The target is a DUF2283 domain-containing protein from Bacillota, possibly a single domain of it: MIIVEKNEGVKINYSVDGTKLTLNDEMTLDLGKYERDFPVHIDICTNKFGFLSFGLSEKYVAQIDIPAREYQEVQNGTDEEGNPKIEMVPVAFDMDKVKLTLWSLEG

The starting design is an antibody Fv: VH: QVQLVQSGAEVKKPGSSVKVSCKASGGTFSDYGIHWVRQAPGQGLEWMGIIIPSLYATYYNQRFKGRVTITADESTSTAYMELSSLRSEDTAVYYCARNRSSDPSKYIPGVWGQGTLVTVSS VL: DIVMTQTPLSLSVTPGQPASISCRSSQSIEDDDGTQYLHWYLQKPGQSPQLLIYEASNRESGVPDRFSGSGSGTDFTLKISRVEAEDVGVYYCMQSASAPSTFGQGTKLEIK

Co-folded model of the target and the binder:
């Protein structure tokens, strides 16, 4: 993951396990399932009591940016004339390309 | 008009796992959160966590950290709760409940399933 | 965790008489926009809980108008204007302000 700190101050705790991001040992997102053919942006907010949510709330806690799915050419055999058969297959989801932006919990 | 139908009662030994299912019918599933709440015999209600299937997100009560796994299968409109390393104090009725609304900022159990009794005895 | 304390724990009421149940939270559960993260449930004998009141004062669809909720901050009340036989069961308050969500210990309502 690419970690960006938006401002100074204490940030939410997080952990990563494969394609899963866990915030504060409470909320787990499967980021591999968010991948699309276009960039995806996810906002994580909190109310003033610390209950994390995906809707607009008191303040931002974290933001996740997932790049658009990439494709690569692979040869899938040959045709009857001996030419390579080329197809476009998706590149596997890469957690190292996902950006996590962290906001100060204090303001 | 949404109905939640849970899997049947189970008897388990300490140290094993249980997986309870919760199938939604008569309404939208994926945009609503599915809560899990348990009730030990003669006791109050304890919130275990929520899954929001369309957001691929789960939120757990830390009291169950490392023992509870909540999942969903959108194709069958079914949520699952798995509790591992069972103890006798895990004997309870386990309820699923659909969130009252599709608003992902509000966590309010609405319609409840019939409950699943899990008995853990040595 | 936010502790939810209900009083009384047991209530015996003559049919047609009013009933009142109090719920107190260990800290304020009122948001800056005035939203009260307090909900009321009824669990009838042998049944699953059912939502009665959400966000302190909003009656859920299908709930009789003899049920009303009020309160703010840390102090909340569920009122039944005229108790009927079908109202017997255990009433729970619940907060959704802070994770984990927590319930009160319950108030058992019986008919005298």
């Amino acid at each position: 993951m690419i970690i960006v700190e938006k401002n100074e101050g204490v940030k939410i705790n997080y952990s990563v396990d494969g394609t899963k991001l866990t915030l504060n040992d409470e909320m787990t997102l499967d980021l591999g399932k968010y991948e699309r053919d276009f960039p995806v942006h996810i906002d994580i907010c909190t109310n003033k009591f610390g209950f994390l949510s995906f809707g607009l709330s008191e303040k931002y806690v974290a933001q996740i940016d997932i790049p658009a799915r990439e494709y690569q050419e692979v040869q899938n055999g040959t045709d009857e004339e001996g030419n390579p058969k080329i197809e476009m297959v998706p590149v596997a989801f890469d957690m190292d390309k996902v950006k996590l932006t962290l906001w100060s919990l204090e303001g | 008009q949404v109905q939640l139908v849970q899997s049947g009662a189970e008897v388990k030994k300490p140290g094993s796992s249980v997986k309870v299912s919760c199938k939604a019918s008569g309404g939208t599933f994926s945009d609503y959160g599915i809560h899990w709440v348990r009730q030990a015999p003669g006791q109050g209600l304890e919130w275990m966590g929520i899954i929001i299937p369309s957001l691929y997100a789960t939120y757990y009560n830390q009291r169950f950290k490392g023992r509870v796994t909540i999942t969903a299968d959108e194709s069958t409109s079914t949520a699952y709760m798995e509790l591992s390393s069972l103890r006798s104090e895990d004997t309870a009725v386990y309820y699923c409940a659909r969130n009252r609304s599709s608003d992902p900022s509000k966590y309010i159990p609405g319609v409840w399933g019939q409950g699943t009794l899990v008995t853990v005895s040595s | 965790d936010i502790v939810m304390t209900q009083t009384p724990l047991s209530l015996s009421v003559t049919p047609g008489q009013p009933a009142s149940i109090s719920c107190r939270s260990s800290q304020s559960i009122e948001d800056d926009d005035g939203t009260q993260y307090l909900h009321w449930y009824l669990q009838k004998p042998g049944q699953s809980p059912q939502l009665l009141i959400y966000e302190a004062s909003n009656r859920e669809s299908g709930v009789p108008d003899r049920f009303s909720g009020s309160g703010s901050g840390t102090d909340f009340t569920l009122k039944i204007s005229r108790v009927e036989a079908e109202d017997v069961g255990v009433y729970y308050c619940m907060q959704s302000a802070s994770a984990p969500s927590t319930f009160g210990q319950g108030t058992k309502l019986e008919i005298k």

Every structure and every effect on binding described here is computed, and none is measured. Residues are numbered sequentially along each chain, not by an antibody scheme.

Heavy Y56, T58 and Y60, in and just after CDR-H2, form backbone hydrogen bonds with a target strand at D30, T28 and E26. Light CDR-L1 and CDR-L3 gather around target F49, and both chains touch target F51. This design is the current lead until a trial improves on it.

What comes of Y to T at heavy position 59 with I to V at light position 29? Heavy Y59 rests against target E26, M27, F51 and L52, hydrogen bonding to E26 and the L52 backbone. Light I29 grazes target F49.

Predicted affinity falls sharply, and the complex cannot be modelled reliably. Losing the well-connected tyrosine is the likelier cause, though neither replacement is tried alone.

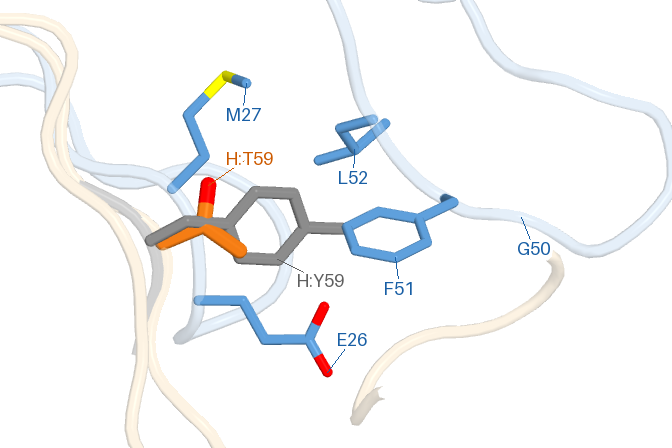
Y to T at heavy position 59, with the old side chain gray, the new one orange, and target E26, M27, F51 and L52 blue. Each close-up shows one of several predicted models, with close polar atoms joined by dashes; the discussion ignores those that don't recur across predictions.

How does Y to F at heavy position 56 fare alongside A to P at light position 99? The tyrosine lies against target K33 and Y34, the alanine against target F51.

The pair is predicted to be neutral and is not kept. Phenylalanine preserves the tyrosine's contacts, suggesting that the hydroxyl is dispensable. Proline adds target E26 and G50, and heavy W47 reaches target F51, without evident benefit.

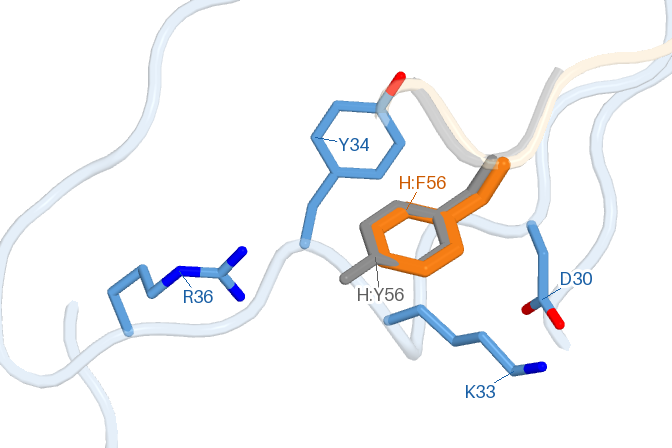
Y to F at heavy position 56, beside target D30, K33, Y34 and R36.

What about I to W at light position 29, which only brushes target F49?

Predicted affinity is about the same, so the current lead stands. Tryptophan makes fuller contact with target F49, but covering that ring from here appears to add little.

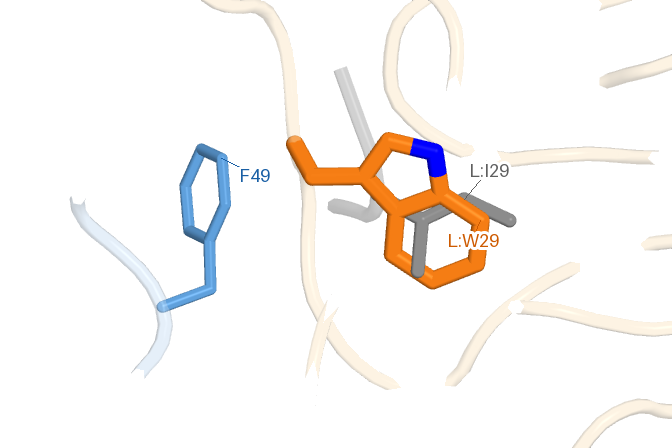
I to W at light position 29, beside target F49.

What if Y to F at heavy position 56 accompanies Y to M at light position 37? The heavy tyrosine touches target K33 and Y34, the light one target F49.

Predicted affinity is much lower. Phenylalanine again keeps its contacts, but methionine finds no stable partner. Heavy I52 also loses target F54, and heavy Y59 loses target E26. Since the phenylalanine seems tolerated in the earlier pair, the missing ring at light 37 is probably responsible.

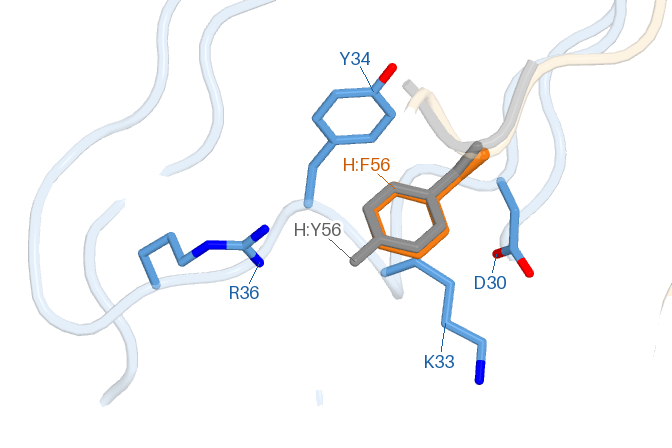
Y to F at heavy position 56, near target D30, K33 and Y34.

What does A to L at light position 97 do? This alanine touches target F49, and its backbone hydrogen bonds to target N47.

It is predicted to be strongly deleterious. No dependable binding arrangement emerges, perhaps because leucine is too large for the space beside this target loop.

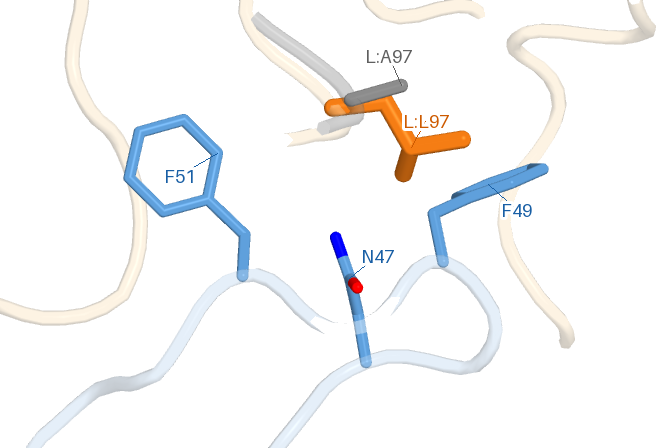
A to L at light position 97, overlaid on the earlier design's pose with target N47, F49 and F51.

What follows from Y to L at heavy position 56 and Y to M at heavy position 59? The first tyrosine meets target D30, K33 and Y34, and the second target E26, M27, F51 and L52.

Together they are expected to reduce affinity. Leucine retains only target K33, methionine gives up both hydrogen bonds and the contact with target L52, and heavy Q62 loses target N24 and E26. Hydrophobic character alone seems insufficient at one or both positions.

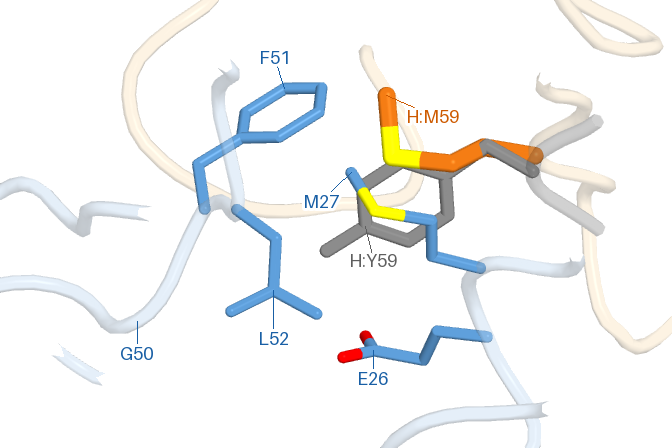
Y to M at heavy position 59, among target E26, M27, F51 and L52.

And Y to Q at position 56, Y to F at position 59 and P to S at position 104, all in the heavy chain? The tyrosines hold the contacts just described, and the proline leans on target F54.

Predicted affinity falls. Glutamine keeps only target K33, while phenylalanine keeps its neighbours but lacks tyrosine's hydrogen bonds. These losses apparently outweigh serine's new backbone bond to target F54 and added contact between heavy L55 and target Y34.

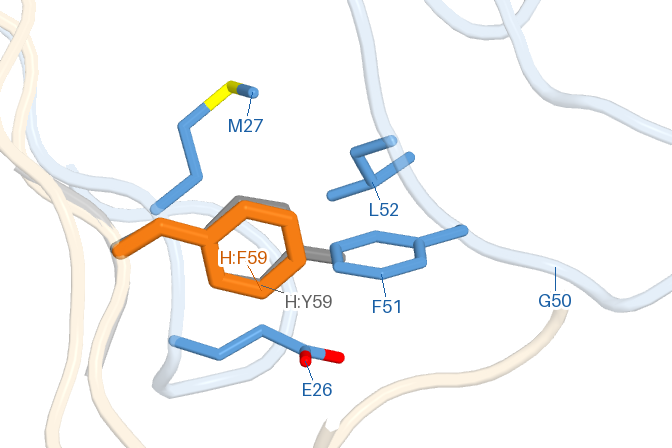
Y to F at heavy position 59, with target E26, M27, F51 and L52.

How does the light chain take S to Y at position 28, Y to S at position 37 and S to Y at position 98? Light S28 skims target F49, light Y37 rests against it, and light S98 hydrogen bonds to its backbone.

The combination is expected to reduce affinity greatly. Light 28 and 37 have no lasting target contact, and light Y98 trades the hydrogen bond for packing against target F49. Heavy I52 and Y59 again lose target F54 and E26, respectively. That repetition points to the removal of light Y37, without isolating it.

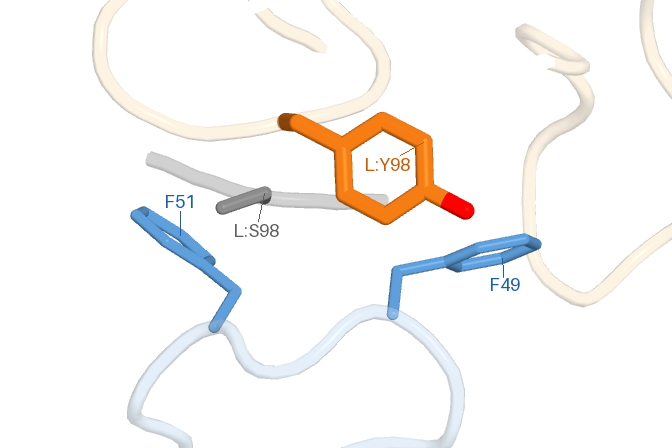
S to Y at light position 98, beside target F49 and F51.

What happens with A to M at light position 97, where alanine meets target N47 and F49?

Predicted affinity falls steeply, and the antibody cannot be placed with confidence. Flexible methionine does no better than branched leucine, which suggests that size is the obstacle.

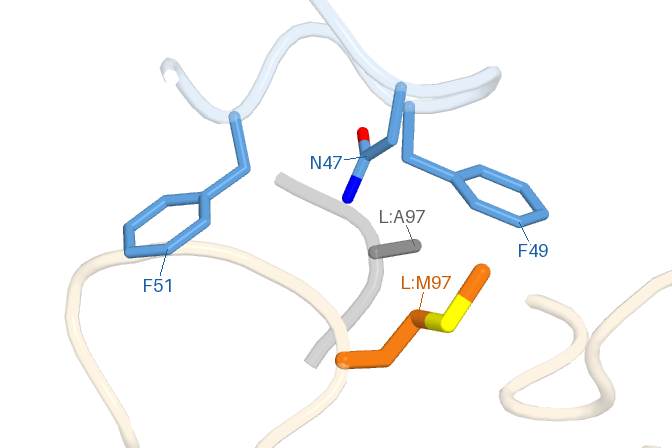
A to M at light position 97, near target N47, F49 and F51.

What results from L to Y at heavy position 55, A to T at light position 99 and S to P at light position 101? The leucine touches target F54 and bonds through its backbone to target Y34. The alanine contacts target F51, which the serine scarcely reaches.

Predicted affinity rises, and all three replacements enter the current lead. Tyrosine keeps leucine's contacts and also lies against target Y34, while threonine and proline both contact target F51. Better coverage of these aromatic rings is a plausible reason, though no single replacement can be credited.

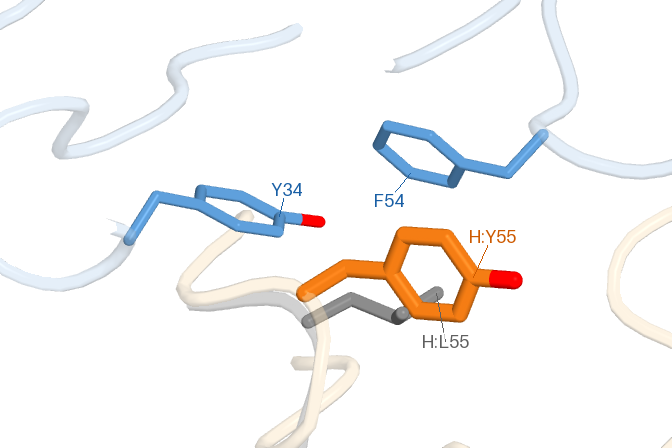
L to Y at heavy position 55, with target Y34 and F54.

What is the effect of S to T at light position 98? In the current lead, this serine has only glancing contact with target F49 and F51.

Predicted affinity holds about level, and serine stays. Threonine is just as loosely engaged, so its extra methyl group probably finds little to touch.

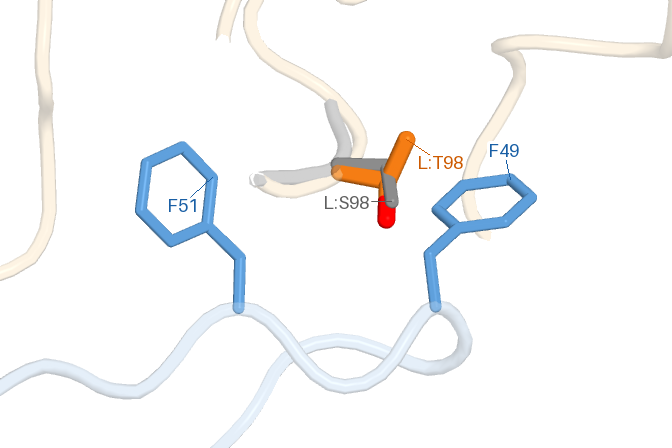
S to T at light position 98, near target F49 and F51.

How do T to R at heavy position 58, S to L at heavy position 105 and Q to Y at light position 27 fare together? The threonine pairs backbones with target T28, the serine now touches target G55, and the glutamine grazes target F49.

They are predicted to be deleterious. Arginine keeps the backbone bond but brings positive charge near target K20. Leucine merely brushes target S53 and F54, and tyrosine has no stable partner. Heavy Y60 loses its bond to target E26, and heavy P104 leaves target F54. Repulsion and weakened strand pairing may outweigh new contacts from heavy Y55 to target I42 and light Y37 to target N47.

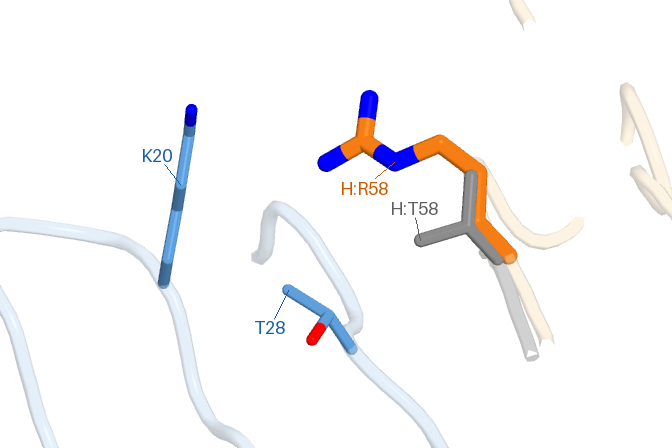
T to R at heavy position 58, beside target K20 and T28.

What about Y to F at heavy position 107? This tyrosine lies along target F51, L52 and S53 and hydrogen bonds to the L52 backbone.

Predicted affinity is higher, making this the current lead. Phenylalanine retains only target F51, and heavy I52 and Y59 lose target F54 and E26, respectively. Light D31 gains packing against target F49, and light D32 against target K48. The antibody may settle toward that loop, but the contacts do not clearly explain the gain.

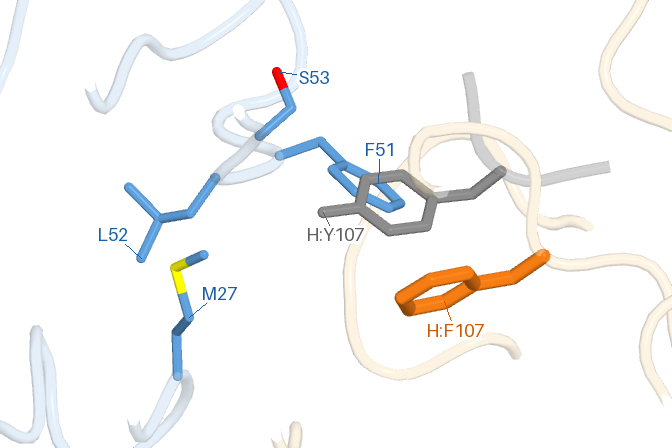
Y to F at heavy position 107, among target M27, F51, L52 and S53.

What does H bring in a Y to H replacement at heavy position 59? The tyrosine now touches target M27 and bonds to the backbone of target L52.

Predicted affinity is far lower. Histidine keeps both interactions and adds packing against target E26, F51 and L52. Other contacts appear elsewhere, but the recently gained packing by light D31 and D32 disappears, as does a bond from light S98 to target F49. The smaller, more polar ring may shift the fit, although its own contacts do not explain the fall.

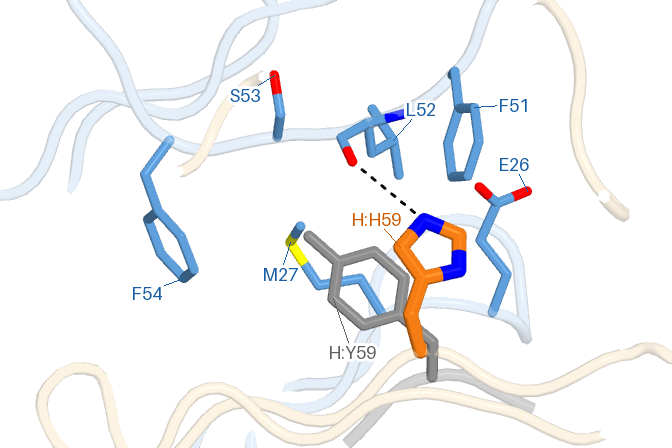
Y to H at heavy position 59, with target E26, M27 and F51 through F54.

What comes of Y to W at heavy position 59 with A to H at light position 97? The tyrosine engages target M27 and L52, and the alanine target F49.

A large fall in predicted affinity follows, with no trustworthy model of the complex. Both replacements add bulk, and either could crowd the interface.

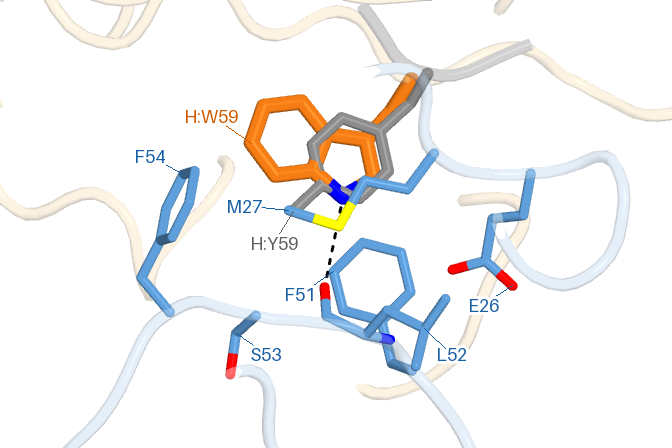
Y to W at heavy position 59, near target E26, M27 and F51 through F54.

How does T to V at heavy position 58 combine with S to P at light position 98? The threonine pairs backbones with target T28, and in the current lead the serine bonds to the backbone of target F49.

The pair is expected to enhance affinity and is carried forward. Valine preserves the backbone bond, while proline exchanges serine's hydrogen bond for packing against target F49. Valine suits strands and proline may stiffen CDR-L3, so either could contribute.

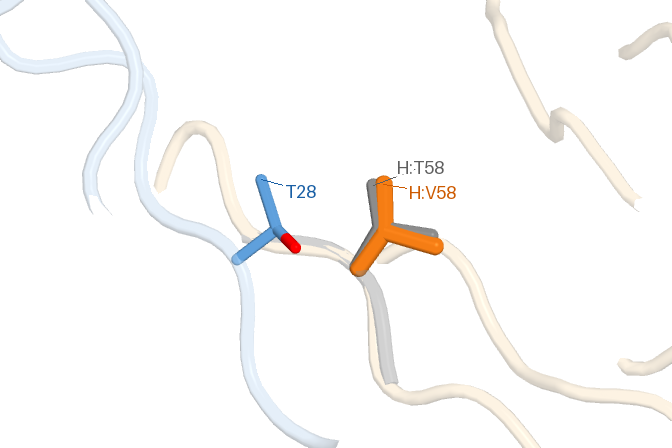
T to V at heavy position 58, beside target T28.

The best design overall carries heavy Y55, V58 and F107 with light P98, T99 and P101. Its predicted affinity is much higher than the starting design's, and its interface is modelled with confidence. Its sequence is: VH: QVQLVQSGAEVKKPGSSVKVSCKASGGTFSDYGIHWVRQAPGQGLEWMGIIIPSYYAVYYNQRFKGRVTITADESTSTAYMELSSLRSEDTAVYYCARNRSSDPSKFIPGVWGQGTLVTVSS VL: DIVMTQTPLSLSVTPGQPASISCRSSQSIEDDDGTQYLHWYLQKPGQSPQLLIYEASNRESGVPDRFSGSGSGTDFTLKISRVEAEDVGVYYCMQSAPTPPTFGQGTKLEIK

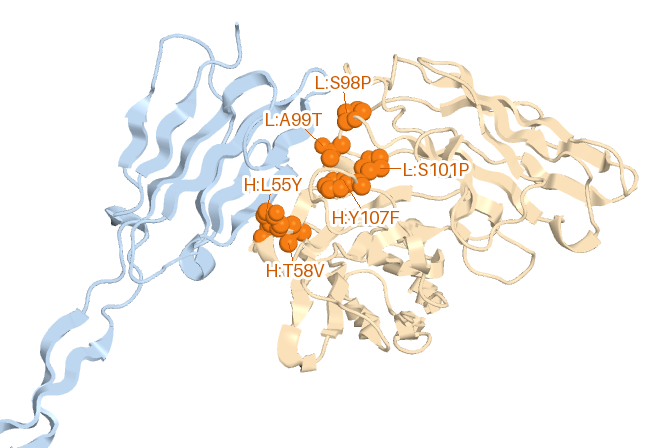
The final complex, with the target pale blue, the binder pale orange, and side chains that differ from the start as orange spheres.

Against this target, the predictions favor backbone pairing from heavy 56, 58 and 60 to target D30, T28 and E26. They favor aromatic rings at heavy 55 and 56, near target Y34, and an uncharged, beta-branched residue at heavy 58. Heavy 59 does best as tyrosine, against target M27 and L52, whereas heavy 107 does better as phenylalanine, against target F51.

In the light chain, they favor surrounding target F49 and F51 with tyrosine at 37, alanine at 97, and compact proline, threonine and proline at 98, 99 and 101, although those three are supported only in combinations. They argue against replacing heavy Y59, enlarging light A97, removing the ring of light Y37 and, more tentatively, placing positive charge near target K20.